The target was a SpoVT-AbrB domain-containing protein from Thermococcaceae.

Target sequence: MDVLAKFHTTVHRIGRIIIPAGTRKFYGIEQGDFVEIKIVKYEGEEPKEGTFTARVGEQGSVIIPKALRDVIGIKPGEVIEVLLLGHYKPRN

Starting nanobody: EVQLVESGGGLVQPGGSLRLSCAASGFTVRDYTMGWFRQAPGQEREFVAAISPGDGTTDYSDSAEGRFTISRDNAKNTVYLQMNSLKPEDTGVYFCARRGSSRRGSSLPVWGQGTQVTVSS

Predicted complex (target, then binder):
């Protein structure tokens, strides 16, 4: 399974992160699409990570599920590593 | 057959410049979103730059903004990445890529084989 793109982003309140515009342009990611994302937080030597599927909102936003934020310990203002694993259009 | 062939990589000192080329065949570069990605050893592939079909609007990663310029020459069917003010963290294999075609349904991007860029003192 290939990673489509890696980027780093700041986590905002309610777990919102932004998929960068260049990445969205290259993969054709638009509002309403779905993405599969792996997030990685480096804490000491052992990274904490999790994967989720999310619907893309305005300006490339996705929300990290609260349960995952709680398990990994993600707080607003932190910079995390994001791996874009998949992208698909909603079914017509 | 659709192909992308990168060239122009090499060893350069910090602060130096390189121009990467991506010769395309089997399609017209102006008609597709084209991009550059890079991959350092042991790391996942990272977006660097993209250029839109038609009007050629460009987008860059934060690390590339202000230092790198993506461009294309439609007559030569070639995409370029001008890299200035190179840093050791820019070291990696640089891949040219074409966005998948939406007109034929879902399709995967086309990737080149990559060209090595090494920034070392």
């Amino acid at each position: 399974m290939d990673v489509l793109a890696k980027f780093h982003t700041t986590v905002h309140r309610i777990g919102r992160i932004i998929i960068p515009a260049g990445t969205r342009k290259f993969y054709g990611i638009e509002q309403g699409d779905f993405v599969e994302i792996k997030i990685v937080k480096y804490e000491g030597e052992e990274p904490k990570e999790g994967t989720f599927t999310a619907r893309v909102g305005e300006q490339g936003s996705v929300i990290i599920p609260k349960a995952l934020r709680d398990v990994i310990g993600i707080k607003p203002g932190e910079v995390i590593e994001v791996l874009l694993l998949g992208h698909y259009k909603p079914r017509n | 057959e659709v192909q992308l062939v990168e060239s122009g990589g090499g060893l350069v000192q910090p602060g130096g410049s390189l121009r990467l080329s991506c010769a395309a065949s089997g399609f017209t570069v102006r008609d597709y979103t084209m991009g550059w990605f890079r991959q350092a050893p042991g790391q996942e592939r990272e977006f660097v730059a993209a250029i839109s079909p038609g009007d050629g609007t460009t987008d860059y990663s934060d690390s590339a903004e202000g230092r790198f310029t993506i461009s294309r020459d439609n007559a030569k069917n070639t995409v370029y990445l001008q890299m200035n003010s190179l840093k050791p963290e820019d070291t990696g294999v640089y891949f040219c890529a074409r966005r998948g075609s939406s007109r034929r349904g879902s399709s995967l991007p086309v990737w080149g084989q990559g060209t090595q860029v090494t920034v070392s003192s």

All structures and binding effects described here were predicted by computation, and none was measured.

The first candidate, A50W in the nanobody's CDR2, ranked far lower than the starting design. A50 had sat just within reach of target G22 and K25, and with tryptophan the complex could not be modelled reliably. There was probably too little room for a large ring against this target helix.

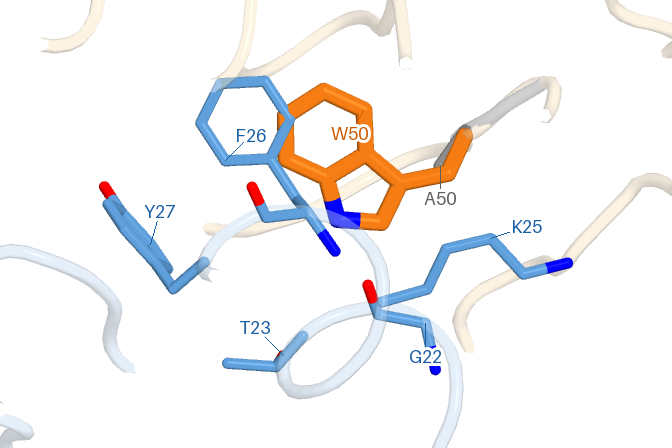
A50W overlaid on the earlier pose near target G22, K25 and F26, with the old side chain gray, the new one orange and target residues blue. In every panel, a dashed line is a polar contact in that particular model; a bond that most other predictions lack is treated as absent in the text.

Pairing T57S with D59S in CDR2 had a large positive predicted effect. Binder D59 had formed a salt bridge with target K25, whereas S59 hydrogen-bonded to the backbone of target G22, and S57 turned a marginal contact with K25 into a hydrogen bond. Binder F47 and A50 gained packing against target F26 and binder R99 bonded to its backbone, although binder T33 lost contact with K25. The smaller side chains may have let the helix settle closer. This candidate became the current lead.

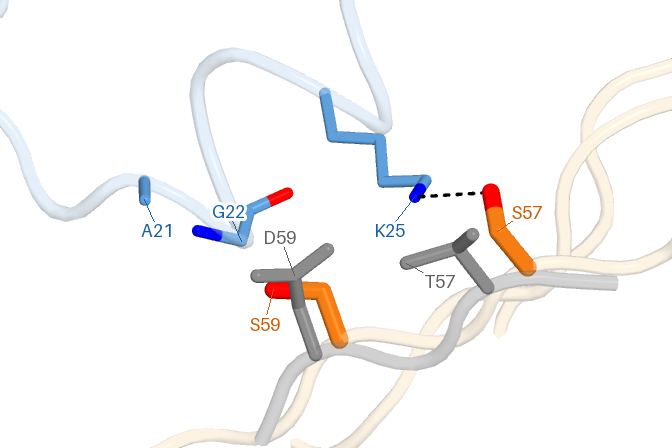
T57S and D59S beside target A21, G22 and K25.

With M34L in CDR1 and T58E in CDR2, the ranking was essentially unchanged. Before and after, binder position 34 only grazed target F26 and position 58 only grazed target K25. Neither swap was kept.

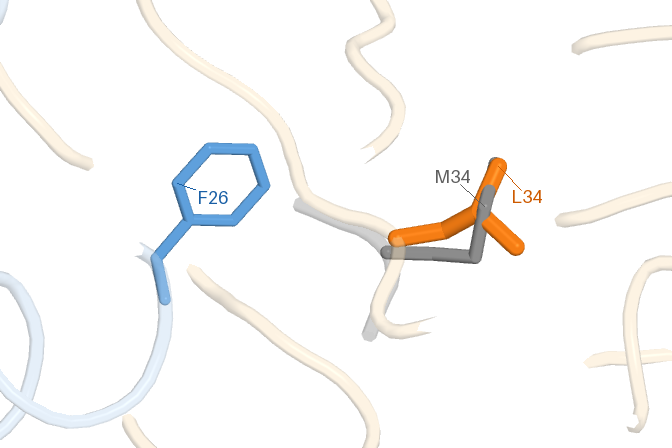
M34L near target F26.

G105Q and L108F, both in CDR3, together ranked far lower than the current lead. Glutamine brushed target H87 where glycine had made no lasting contact, and position 108 exchanged a faint contact with target L4 for one with target D2. These small differences did not explain the drop.

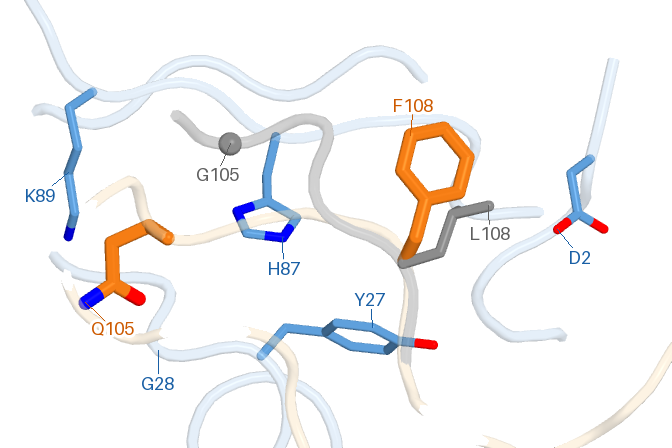
G105Q and L108F near target D2 and H87, with the old binder overlaid on the new pose.

The predicted effect of S52R in CDR2 was negative. Serine had hydrogen-bonded to target K25; arginine bonded to that residue's backbone, and the nanobody sat differently. Framework E44 gained contacts with target F7 and H8 but left target V3, while binder F37 lost target Y27 and binder Q43 lost its bond to target K6. Accommodating the long side chain may have pulled the framework out of place.

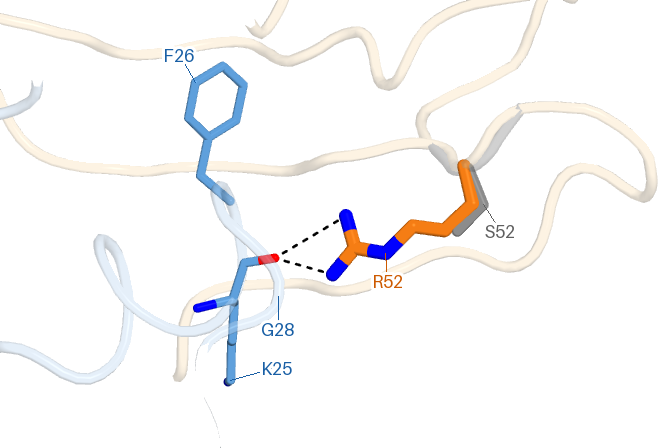
S52R near target K25, F26 and G28, with the old binder overlaid on the new pose.

A candidate combining S52I with the CDR3 swap R99M ranked far lower. Binder R99 had hydrogen-bonded to the backbones of target K25 and F26 and lain against F26 and Y27, while binder S52 had bonded to K25. Neither hydrophobic replacement could supply such bonds, which may be why no dependable binding arrangement was predicted.

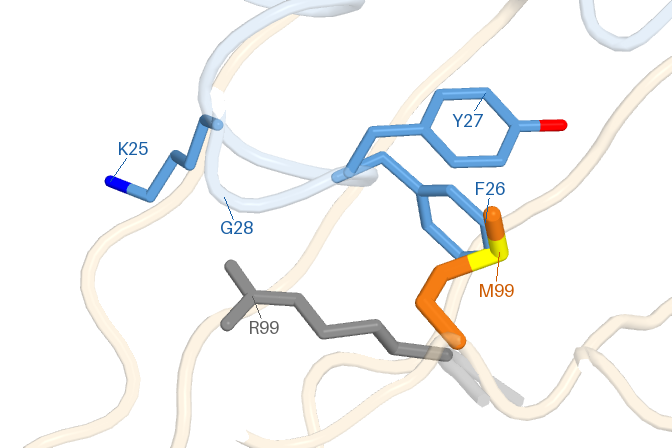
R99M overlaid on the earlier pose near target K25, F26 and Y27.

R99Q alone had a large negative predicted effect. Glutamine still rested against target F26 and Y27 but made neither backbone hydrogen bond. The nanobody moved, losing framework contacts with target V3, K6 and Y27. This suggested that arginine's reach and positive charge suited the exposed carbonyls at the end of the helix, and that packing alone was insufficient.

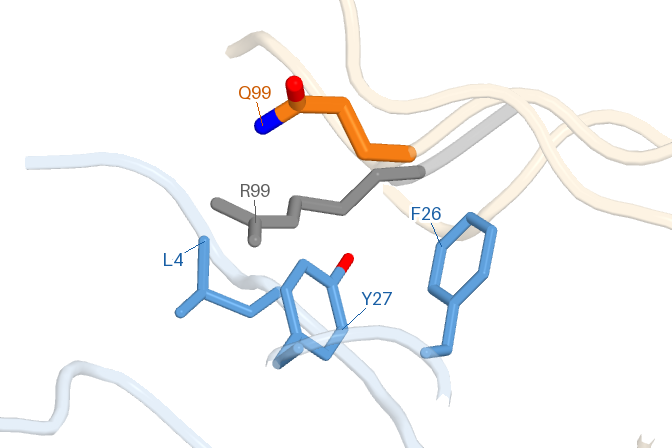
R99Q near target L4, F26 and Y27, with the old binder overlaid on the new pose.

The CDR3 swaps A97Y, R98F and P109N sent the ranking far lower. Binder A97 had lain against target F26 and binder P109 against both F26 and Y27, with R98 of the binder hardly involved. The candidate could not be placed on the target with confidence. Crowding the aromatic pair or losing proline's rigidity could have been responsible, but the swaps were not separated.

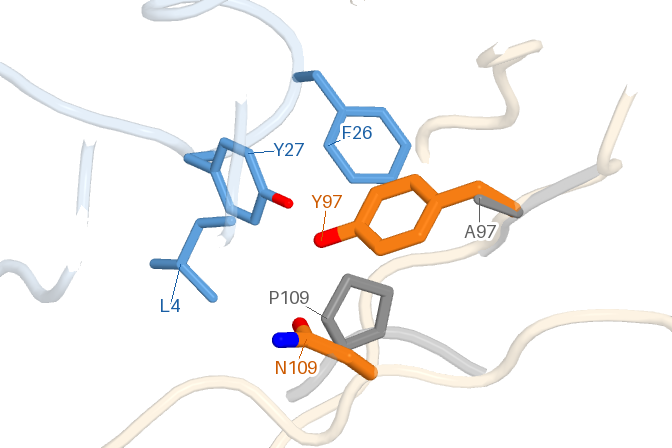
A97Y and P109N overlaid on the earlier pose near target L4, F26 and Y27.

S52P with S59D, both in CDR2, ranked far lower. Aspartate restored the salt bridge to target K25, but proline gave up serine's hydrogen bond to that lysine. Binder F47 lost its packing against target T23 and F26, and binder A50 also lost F26. The salt bridge apparently could not offset a looser fit along the helix.

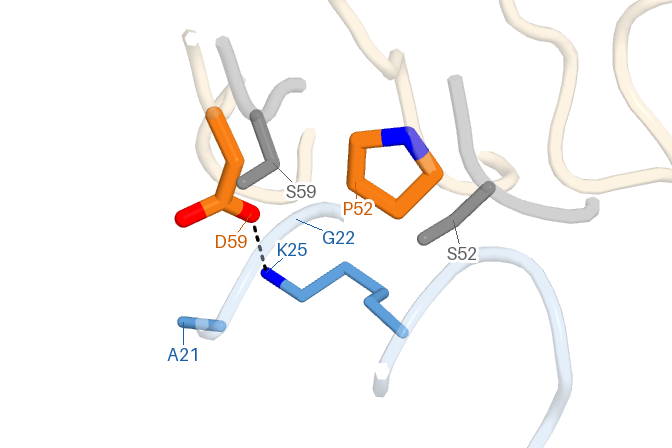
S52P and S59D beside target A21, G22 and K25.

For A50W, S59Y and L108W together, the predicted effect was strongly negative. In the current lead, A50 met target F26, S59 bonded to the backbone of target G22, and L108 skimmed target L4. The aromatic replacements yielded no credible model of the complex. Since A50W had done the same alone in the starting design, it may have been sufficient here.

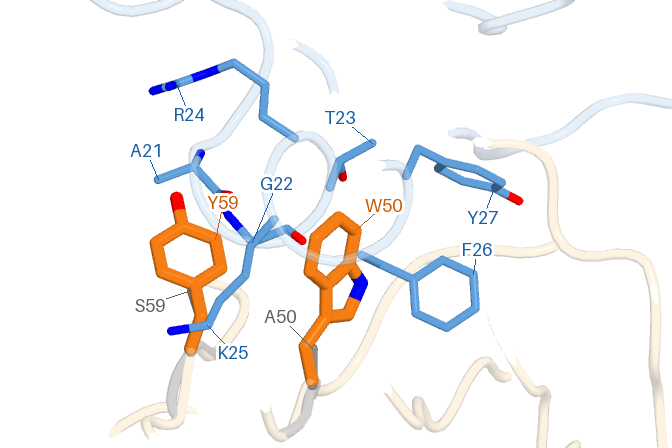
A50W and S59Y overlaid on the earlier pose near target G22, K25 and F26.

The single CDR2 swap T58W ranked far lower. Threonine had made only glancing contact with target K25, yet tryptophan left the nanobody's placement uncertain. The contacts offered no explanation, though the earlier tolerance of glutamate here hinted that the bulky ring disturbed the loop.

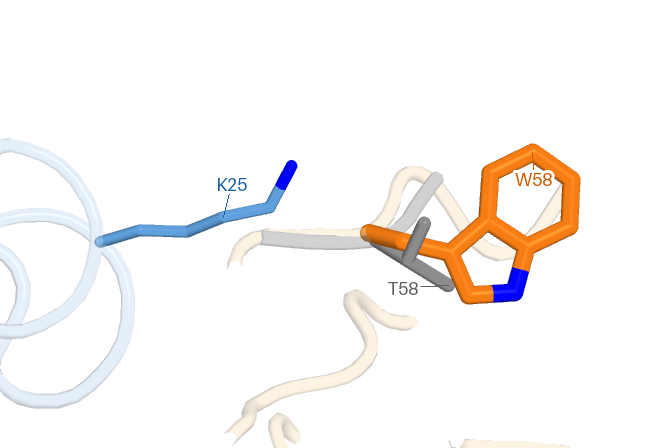
T58W overlaid on the earlier pose near target K25.

L108V in CDR3 ranked higher and became the current lead. Leucine had lightly touched target L4, and valine touched target D2 just as lightly, so direct contacts did not account for the gain. A compact side chain may have suited the loop, consistent with the lower ranks of candidates carrying phenylalanine or tryptophan here.

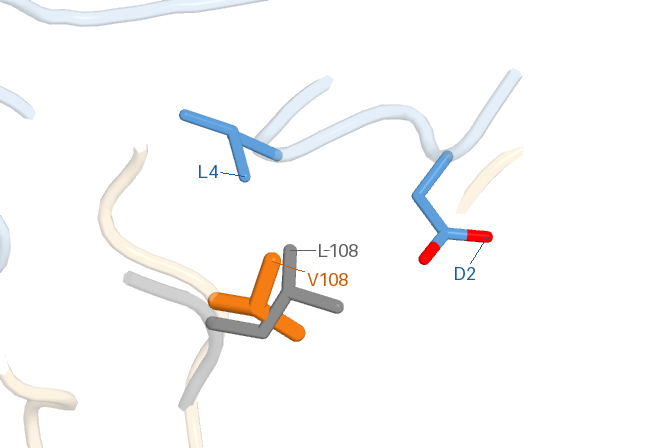
L108V near target D2 and L4.

Adding S52H in CDR2 and S107A in CDR3 had a positive predicted effect. Histidine lay against target K25 in place of serine's hydrogen bond, while position 107 stayed on the fringe of target L4, Y27 and H87. Binder V108 drew against target D2, but binder S57 lost its bond to K25, binder S59 its packing there, and binder F47 its contact with target T23. This mixed exchange did not reveal which swap helped, and both were carried forward.

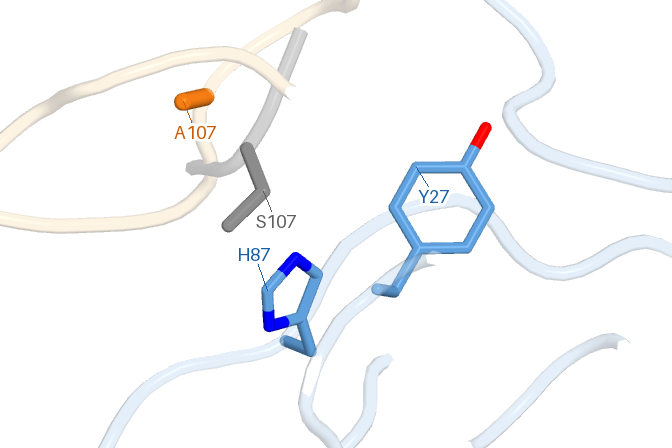
S107A near target Y27 and H87.

A candidate with D31T in CDR1, S59D in CDR2 and S106T in CDR3 ranked higher, replacing the current lead. Binder T106 kept serine's hydrogen bonds to the backbone of target H87 and added packing against target L4 and G86, plausibly through its extra methyl group. Binder S59, by then only loosely touching the helix, gave way to an aspartate that met target G22 and formed the salt bridge with target K25. Position 31 stayed out of contact, and binder V108 lost its packing against target D2. Either position 59 or 106 could have supplied the gain.

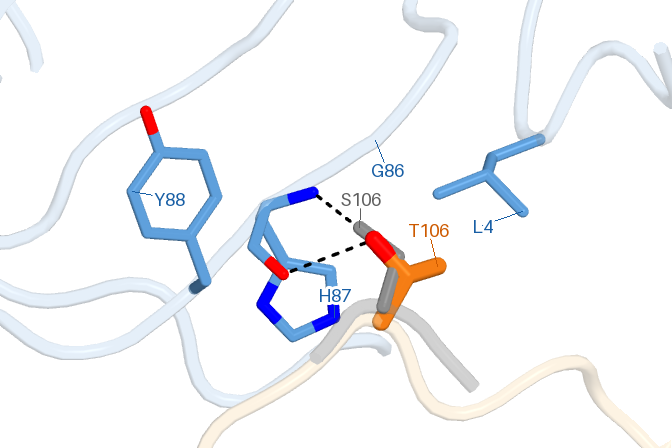
S106T beside target L4, G86, H87 and Y88.

D59S together with the CDR3 swaps R103L and R104K ranked lower. Serine gave up the salt bridge to target K25, and leucine lost a faint contact with target K89. Binder R104 had paired backbone to backbone with K89 and leaned on target R91, whereas lysine merely brushed target Y88. Keeping the positive charge at 104 thus did not preserve its contacts in this combination.

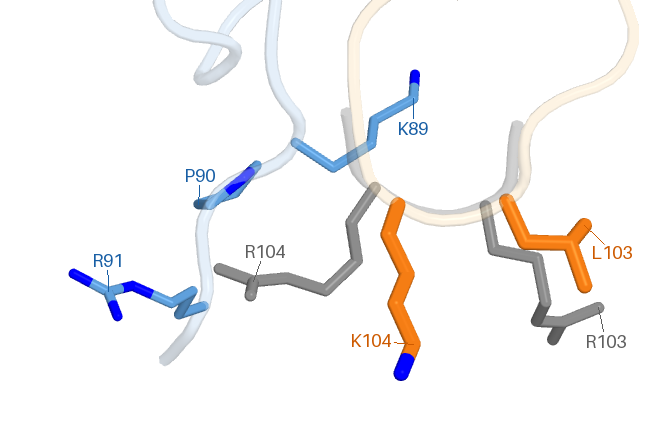
R103L and R104K near target K89, P90 and R91.

A large negative predicted effect followed R99D and R104Y in CDR3. Aspartate lay against target F26 and Y27 without arginine's bonds to the helix backbone, and tyrosine lost the contacts with target K89 and R91. The nanobody repositioned, gaining contacts with target H8 and K25 while losing framework contacts with target V3, K6 and Y27. The resemblance to R99Q pointed to position 99 as a likely contributor.

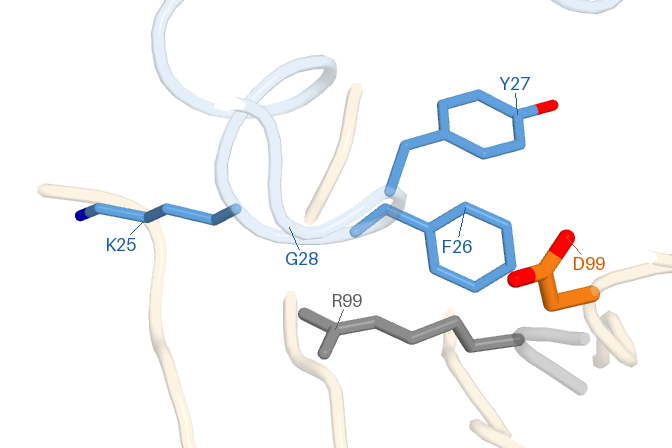
R99D beside target K25, F26, Y27 and G28.

H52W in CDR2, with T106W and P109M in CDR3, ranked far lower. Binder H52 had rested on target K25, binder T106 on target L4 and G86, and binder P109 on target F26 and Y27. With all three enlarged, no reliable complex emerged, probably because these close-fitting sites could not take the combined bulk.

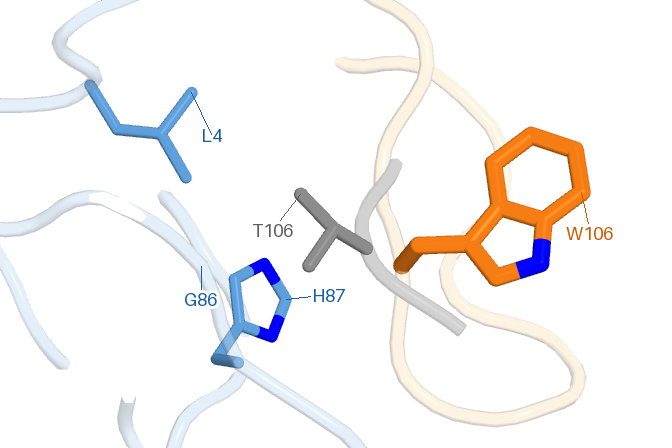
T106W overlaid on the earlier pose near target L4, G86 and H87.

The best design overall carried D31T, S52H, T57S, S106T, S107A and L108V, with position 59 back at its original aspartate. It ranked far higher than the start, and its interface was predicted with confidence.

Final nanobody: EVQLVESGGGLVQPGGSLRLSCAASGFTVRTYTMGWFRQAPGQEREFVAAIHPGDGSTDYSDSAEGRFTISRDNAKNTVYLQMNSLKPEDTGVYFCARRGSSRRGTAVPVWGQGTQVTVSS

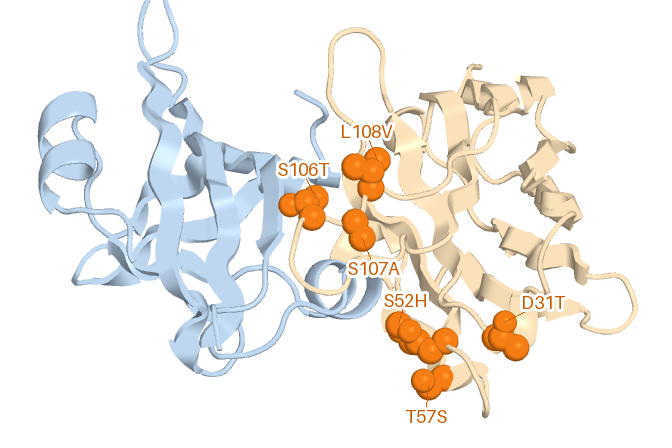
The whole final complex, with the target pale blue, the binder pale orange and side chains that differ from the start as orange spheres.

Overall, the predictions favored a binder that surrounded target F26 and Y27 with framework aromatics at F37 and F47 and compact residues at T33, A50, A97 and P109. They favored arginine at binder position 99, hydrogen-bonded to the helix backbone. Beside target K25, the best combination was binder H52 for packing and D59 for a salt bridge, although aspartate appeared in both higher- and lower-ranked candidates.

Along the target's strands, the favored design relied largely on backbone pairing: binder R45 with target K6, binder R104 with target K89, and binder T106 with target H87. Binder Q43, E44 and E46 added contacts around target V3, K6 and L83, and modest side chains were preferred at binder positions 106 to 108. The predictions argued against replacing binder R99, putting arginine at 52, or putting tryptophan at 50 or 58. On the weaker evidence of combined swaps, they also disfavored large aromatics at 52, 59, 97, 106 and 108.